# Reading substitutions in a minibinder interface

The starting design is a 70-residue, three-helix minibinder set against the strands and loops of a bacterial translation elongation factor-like protein. Every structure and binding effect here is a computational best guess, not a measurement.

Target sequence: MAKKIGIVIHVFGKISVAILKLESELKVGDSIQFKGKHTDFTQAIESIQVNHEQIQKAQKGDDVGVKTTQSVEEGDEVFLAE

Starting design: GNFLDDVDLDDEDDEDFFDAIAYLLYLIMNAMGRPMTSKDIRKFRSIYKTMSKEARKELFERLKEMAAQQ

In silico complex, binder last:
């Protein structure tokens, strides 16, 4: 079973940025899967932004910005991929 | 680099520029402990649509300055 690590709470689609509310840690280099009604794809995380800073590791409870490789929607679930 | 490094202020597509400005505002408000909701972002979009191109560029520059002060 894939581990759910967060949910998409905001989308800035024209700049390919999604805001995730984390339920578990997320690190640069992790692969994550976005899943929702219209969404099912996996990508690597190349960068994470919290409070105007690029960081290597974000914690449970953080709101983090990530670049997305495909379209996502608010409410999409985020899973740690293998 | 940051997520806004490639934003072109002379881009004729207002929707592209809006997302850059809205993201920057979101970051500032979040740092101030007042994170914007989706409703707040939609309200801001309505205000943004009434602004001239010059006002939008000035807003973007002012928000970048505010973010740098964080």
């Amino acid at each position: 079973m894939a581990k759910k690590i967060g949910i998409v709470i905001h989308v800035f689609g024209k700049i390919s940025v999604a805001i995730l509310k984390l339920e578990s840690e997320l690190k640069v280099g992790d692969s994550i899967q976005f899943k929702g009604k219209h969404t099912d794809f996996t990508q690597a995380i190349e960068s994470i932004q919290v409070n105007h800073e690029q960081i290597q590791k974000a914690q449970k409870g953080d709101d983090v910005g990530v670049k997305t490789t495909q379209s996502v929607e608010e409410g999409d679930e985020v899973f740690l991929a293998e | 680099g940051n997520f806004l490094d490639d934003v072109d202020l002379d881009d004729e597509d207002d929707e592209d520029f809006f997302d850059a400005i809205a993201y920057l505002l979101y970051l500032i408000m979040n740092a101030m402990g007042r994170p914007m909701t989706s409703k707040d972002i939609r309200k801001f979009r309505s205000i943004y649509k009434t602004m001239s191109k010059e006002a939008r560029k000035e807003l973007f520059e002012r928000l970048k300055e505010m973010a740098a002060q964080q």

Helix 1 lays A22, Y23 and Y26 across a hydrophobic patch formed by target F12, I15, V17 and I19, while binder D19 hydrogen-bonds to an adjoining target loop. The binder's N-terminal loop rests F3 on the strands, and helix 2 meets target H10, F12 and E74. Each mutant is built from the working design, the best so far, and compared with it.

## R45E

Binder R45, in helix 2, has no steady target contact. Is R45E predicted to be favourable or unfavourable for binding?

Result: Neither; it looks neutral and is not kept. Glutamate also makes no lasting contact, which probably explains why reversing the charge matters little.

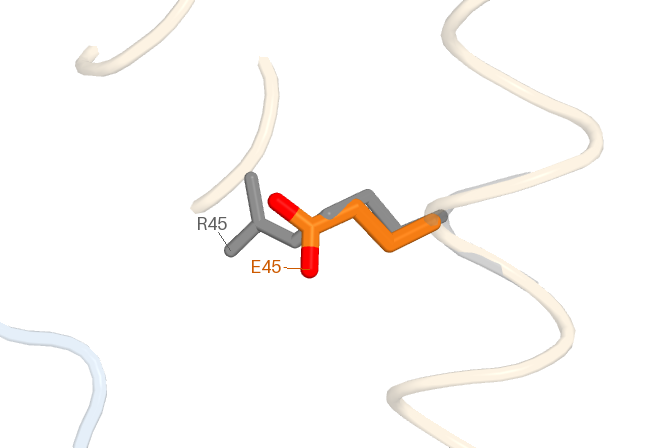
R45E, with the old side chain gray and the new orange; target residues, blue in close-ups, are too distant to appear. In every panel, a dashed line is a polar contact in that particular model; the discussion ignores those that don't recur across predictions.

## D19N, A31K and S38K

Binder D19 hydrogen-bonds to the backbone of target G13 and K14, A31 grazes target N51, and S38 hydrogen-bonds to target H10 and E74. Do these substitutions strengthen the predicted hold?

Result: No, predicted binding gets much weaker, with no reliable pose. Disrupting two hydrogen-bonding sites could explain it, though the effects cannot be separated.

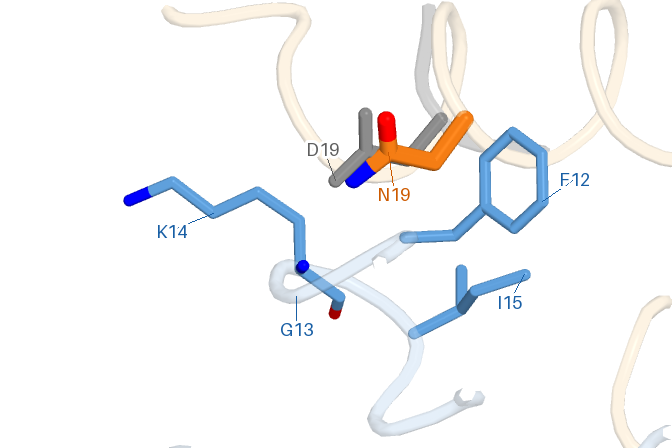
D19N laid onto the earlier pose, beside target F12, G13, K14 and I15.

## V7L

Binder V7, in the N-terminal loop, makes no consistent contact. Could you say whether V7L improves predicted affinity?

Result: No, predicted affinity is steady, and valine stays. Leucine reaches target I15, but binder N30 loses its hydrogen bond to target N51, perhaps cancelling the benefit.

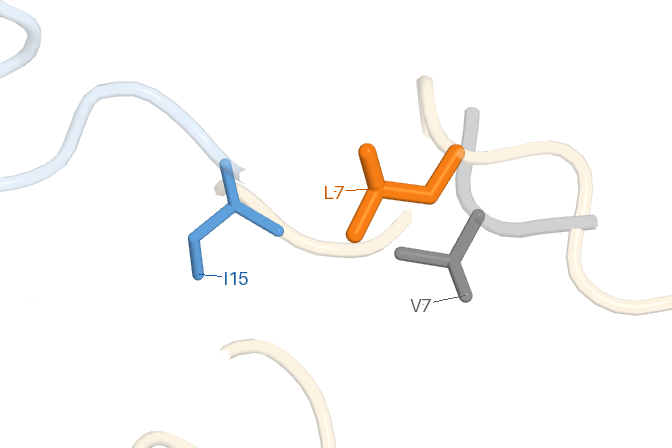
V7L beside target I15.

## D19M, Y23M and T37F

Binder D19 holds the target loop's backbone, Y23 covers the hydrophobic patch and hydrogen-bonds to target Q49, and loop residue T37 brushes target H10. State whether this mutant is expected to be favourable or unfavourable.

Result: Strongly unfavourable in the prediction, which finds no dependable pose. Methionine offers neither aspartate's hydrogen bonding nor tyrosine's ring, and either loss may contribute.

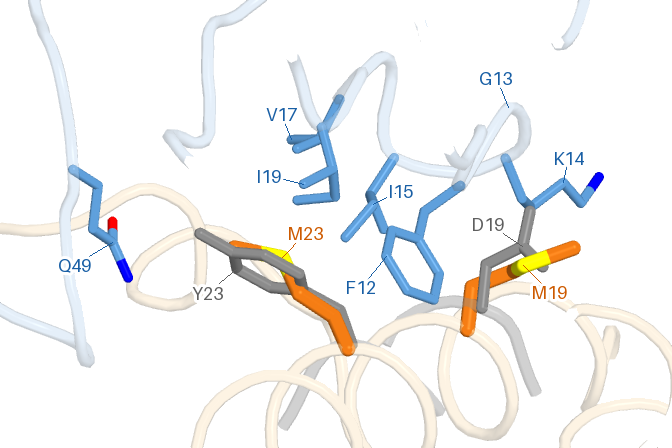
Y23M and D19M near target F12, K14, I19 and Q49.

## D16T

Binder D16, in helix 1, lies against target K14. Does D16T strengthen the modelled grip?

Result: Yes, it strengthens predicted binding and enters the working design. Threonine still touches target K14, while binder G1 gains a backbone hydrogen bond to target Q54 and binder A67 meets target H52. These distant gains may help; the local contacts do not explain the improvement.

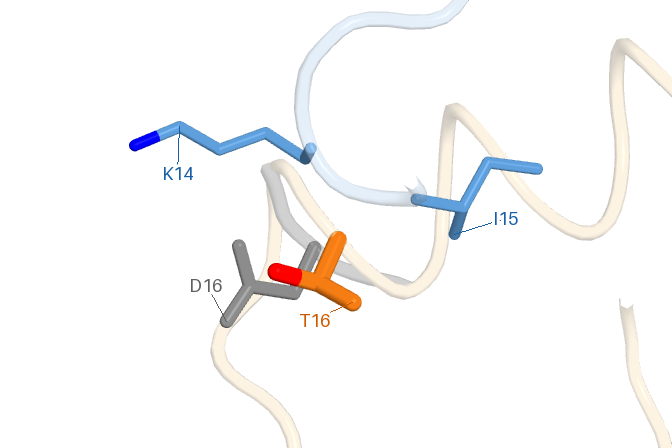
D16T beside target K14 and I15.

## I21S, Y23F and A67L

In helix 1, binder I21 has no steady contact, while Y23 spans the patch and hydrogen-bonds to target Q49. Binder A67, in helix 3, touches target H52. Would you expect affinity to improve?

Result: Yes, predicted affinity improves, and all three substitutions are carried forward. F23 keeps the patch without the hydrogen bond, L67 touches target N51 and H52, and S21 stays unengaged. Binder F3 adds contact with target S47 and a backbone hydrogen bond to target Q49, although binder G1, T16 and Y26 lose contacts. The tyrosine hydroxyl seems dispensable, but no single substitution can take the credit.

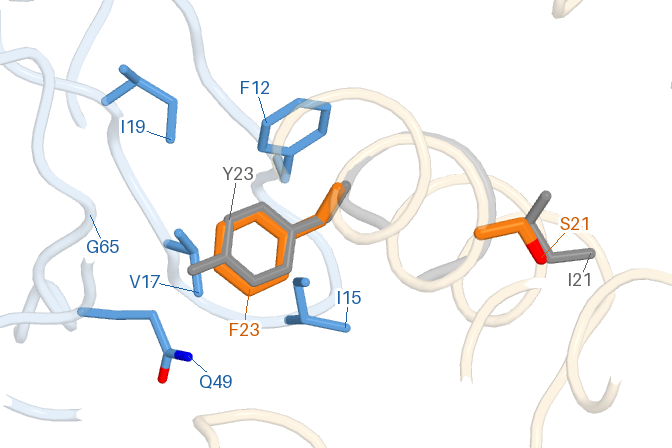
Y23F and I21S, with target F12, I15, V17, I19 and Q49.

## F3H

Binder F3 nestles among target V17, S47, Q49, Q54 and G65 to K67. Is F3H favourable or unfavourable for predicted binding?

Result: Very unfavourable, with no convincing pose predicted. Histidine is aromatic but smaller and more polar, so this site probably needs a hydrophobic ring.

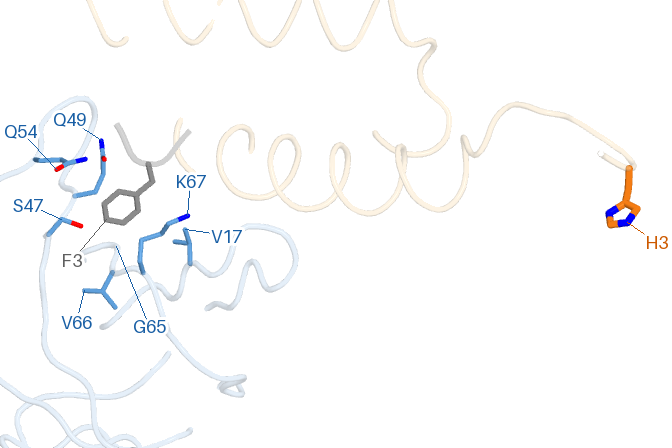
F3H laid onto the earlier pose, among target V17, Q49, G65 and K67.

## N30K, K53R and E61R

Binder N30, in helix 1, skims target N51 and D63; binder K53 and E61, in helix 3, lack stable contacts. Does this mutant tighten the predicted hold?

Result: No, predicted binding gets far weaker. K30 only grazes target D63, and neither arginine engages. The pose shifts, costing binder F3 its contact with target S47 and its hydrogen bond to target Q49. Added positive charge may contribute, but the cause is unclear.

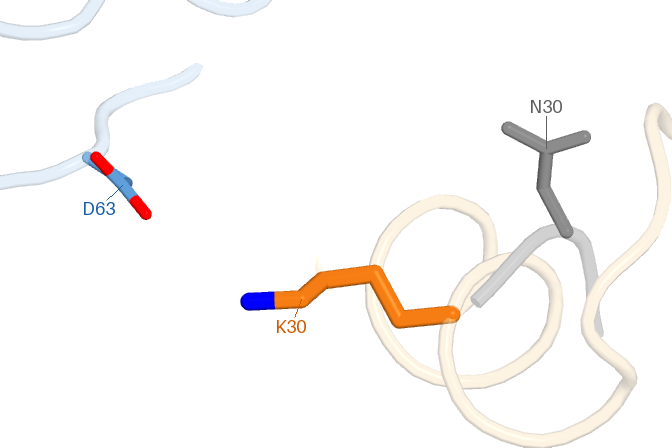
N30K near target D63, with the old binder laid onto the new pose.

## A20L, F23Q and A31Y

Along helix 1, A20 brushes target I15, F23 covers the patch, and A31 touches target N51. Can you tell whether these substitutions improve computed affinity?

Result: No, computed affinity drops sharply, and the pose becomes uncertain. Polar glutamine probably suits the patch poorly, though enlarging both alanines could also cause crowding.

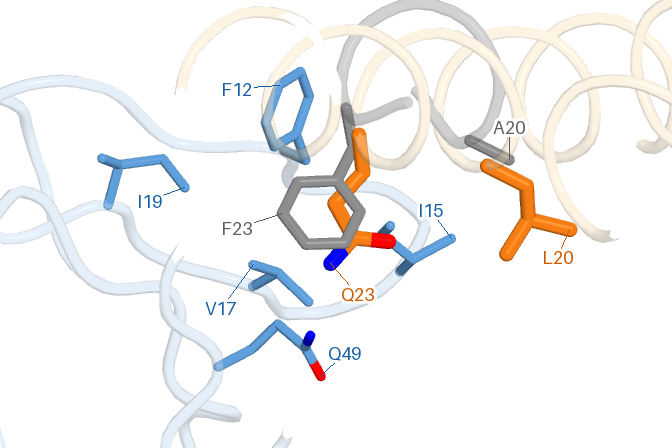
F23Q and A20L near target F12, I15, V17 and I19.

## F3N, A22Y and L27N

Binder F3 rests on the target strands; in helix 1, A22 touches target F12 and L27 meets target Q49 and N51. State whether the predicted effect is favourable or unfavourable.

Result: Heavily unfavourable, with no trustworthy pose predicted. Two hydrophobic side chains turn polar and a small one turns bulky, so both lost packing and clashes are plausible.

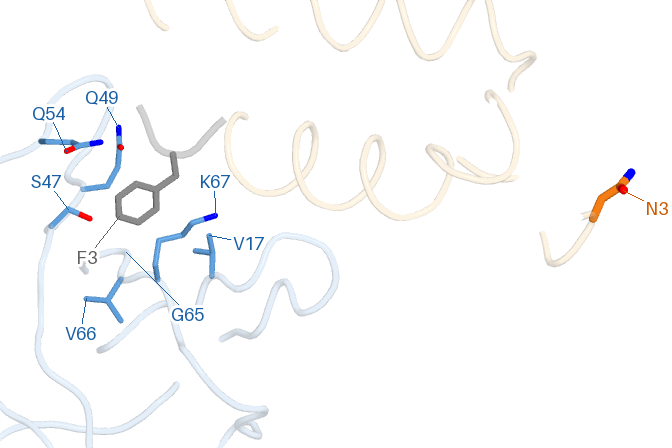
F3N laid onto the earlier pose, among target V17, Q49, G65 and K67.

## D19S

Binder D19 touches target F12, K14 and I15 and hydrogen-bonds to the backbone of target G13 and K14. Does D19S strengthen modelled binding?

Result: No, modelled binding gets weaker. Serine keeps the packing and the bond to target K14 but loses the one to G13, and binder F3 and F23 shed contacts. A short hydroxyl side chain probably cannot span the loop as a carboxylate does.

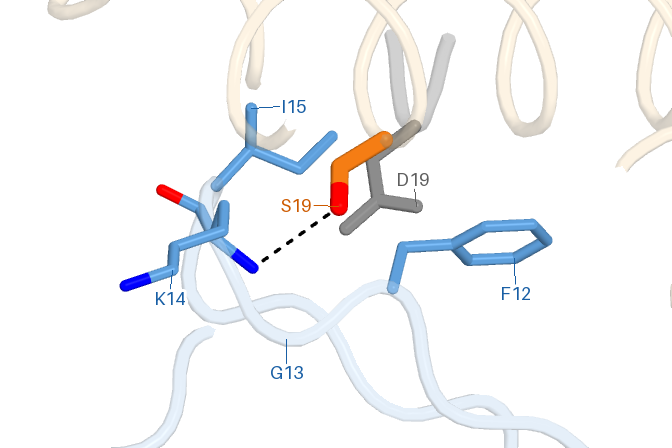
D19S beside target F12, G13, K14 and I15.

## F23E

Binder F23 lies on target F12, I15, V17 and I19. Would you say F23E improves predicted affinity?

Result: No, predicted affinity drops steeply. Glutamate still touches target F12 and I15 and hydrogen-bonds to target Q49, but leaves V17 and I19 of the patch. The new bond apparently cannot repay lost packing and a charge placed on a nonpolar surface.

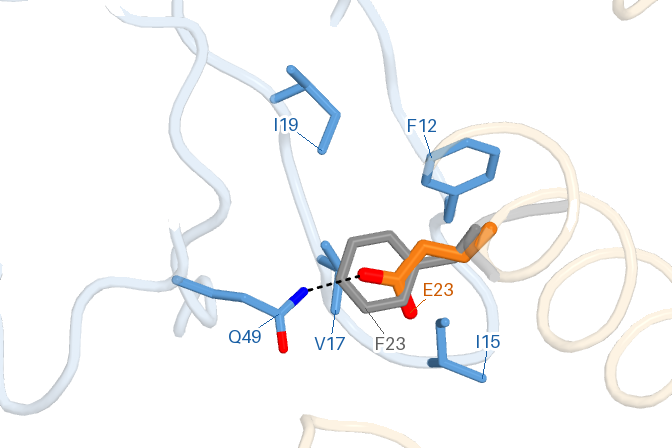
F23E with target F12, I15, V17, I19 and Q49.

## A22P

Binder A22 sits within helix 1, against target F12. Is A22P expected to be favourable or unfavourable?

Result: Severely unfavourable for predicted binding, with no settled pose. Proline lacks a backbone amide hydrogen and probably distorts the main interface helix.

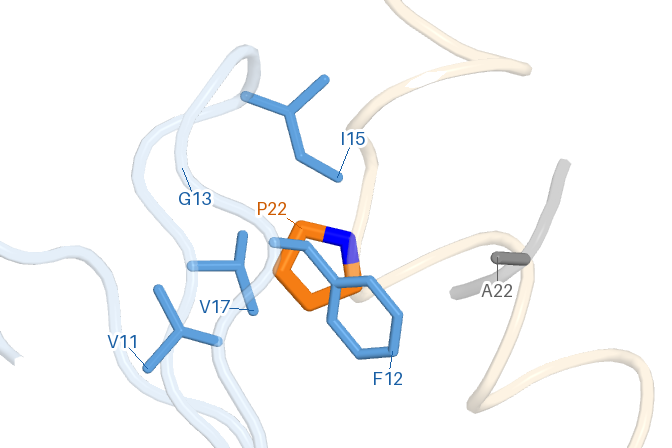
A22P laid onto the earlier pose, near target F12, I15 and V17.

## Y26W

Binder Y26, in helix 1, touches target H10 and I19 and hydrogen-bonds to target D63. Does Y26W strengthen the computed hold?

Result: Yes, it strengthens predicted binding and joins the working design. Tryptophan gives up that bond and target H10 but lies against target F12, I19, D63 and V64, its larger ring probably covering the surface better. Binder N30 gains a hydrogen bond to the backbone of target V50, and binder G1 and T16 recover their contacts.

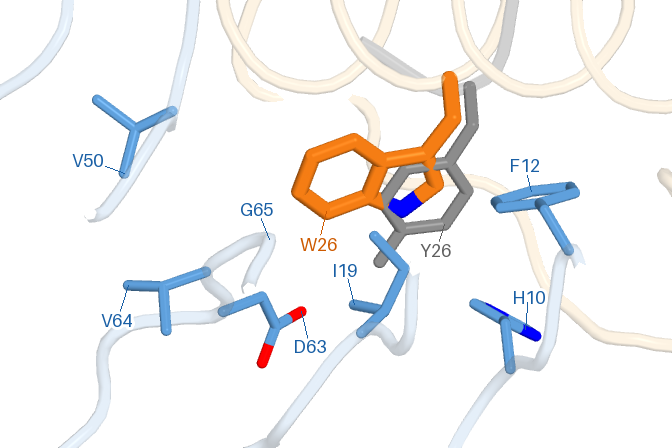
Y26W among target H10, F12, I19, D63 and V64.

## F3Q, D19Y and T37H

Binder F3 lies on the target strands, D19 bonds to the target loop's backbone, and T37 grazes target H10. Could you tell me whether this mutant improves modelled affinity?

Result: No, modelled affinity drops greatly. Q3 hydrogen-bonds to target S47, Q49, G65 and K67, Y19 touches the loop without bonding to it, and H37 remains peripheral. Even with a new salt bridge from binder D13 to target K14, the polar gains seem unable to replace the phenyl ring and aspartate's bonds.

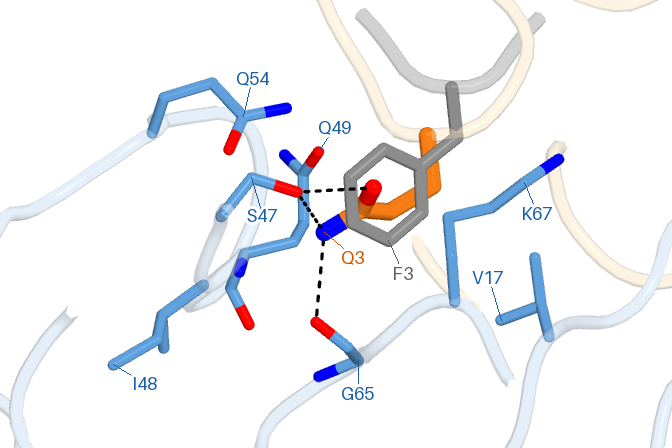
F3Q among target S47, Q49, G65 and K67.

## A22V, I41M and L67Q

Binder A22 touches target F12, I41 in helix 2 meets target H10 and F12, and L67 rests on target H52. State whether these substitutions are predicted to be favourable or unfavourable.

Result: Unfavourable in the prediction. All three keep those contacts, and Q67 hydrogen-bonds to the backbone of target N51. However, binder T16 leaves target K14 and binder N30 loses its bond to target V50, perhaps reflecting a poorer fit of helix 1.

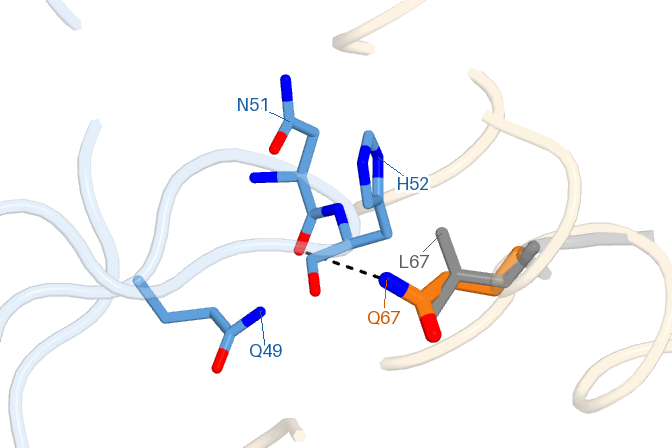
L67Q near target Q49, N51 and H52.

## The final design and what the target wants

The best design carries D16T, I21S, Y23F, Y26W and A67L. It is predicted to bind far better than the start, with a confidently modelled interface.

Final design: GNFLDDVDLDDEDDETFFDASAFLLWLIMNAMGRPMTSKDIRKFRSIYKTMSKEARKELFERLKEMLAQQ

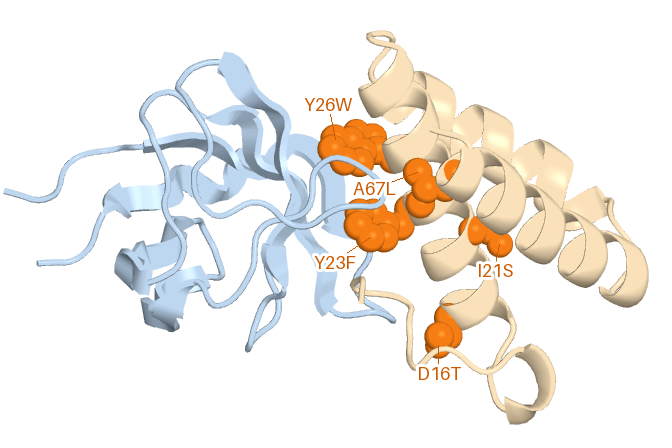
The final complex, with the target pale blue, the binder pale orange and the changed side chains as orange spheres.

The predictions favour hydrophobic rings at three binder positions: phenylalanine at 3 against the strands, phenylalanine or tyrosine at 23 on the patch, and tryptophan at 26 reaching target V64. They also favour aspartate at 19, bonding to the backbone of target G13 and K14, and threonine over aspartate at 16. Binder A22, S38, I41 and L67 look worth keeping, though that evidence comes mostly from combined substitutions.

The predictions argue against strongly polar replacements at binder positions 3 and 23, proline within helix 1, and giving up the carboxylate at 19. On this surface, extra hydrogen bonds appear to be a poor trade for well-placed aromatic packing.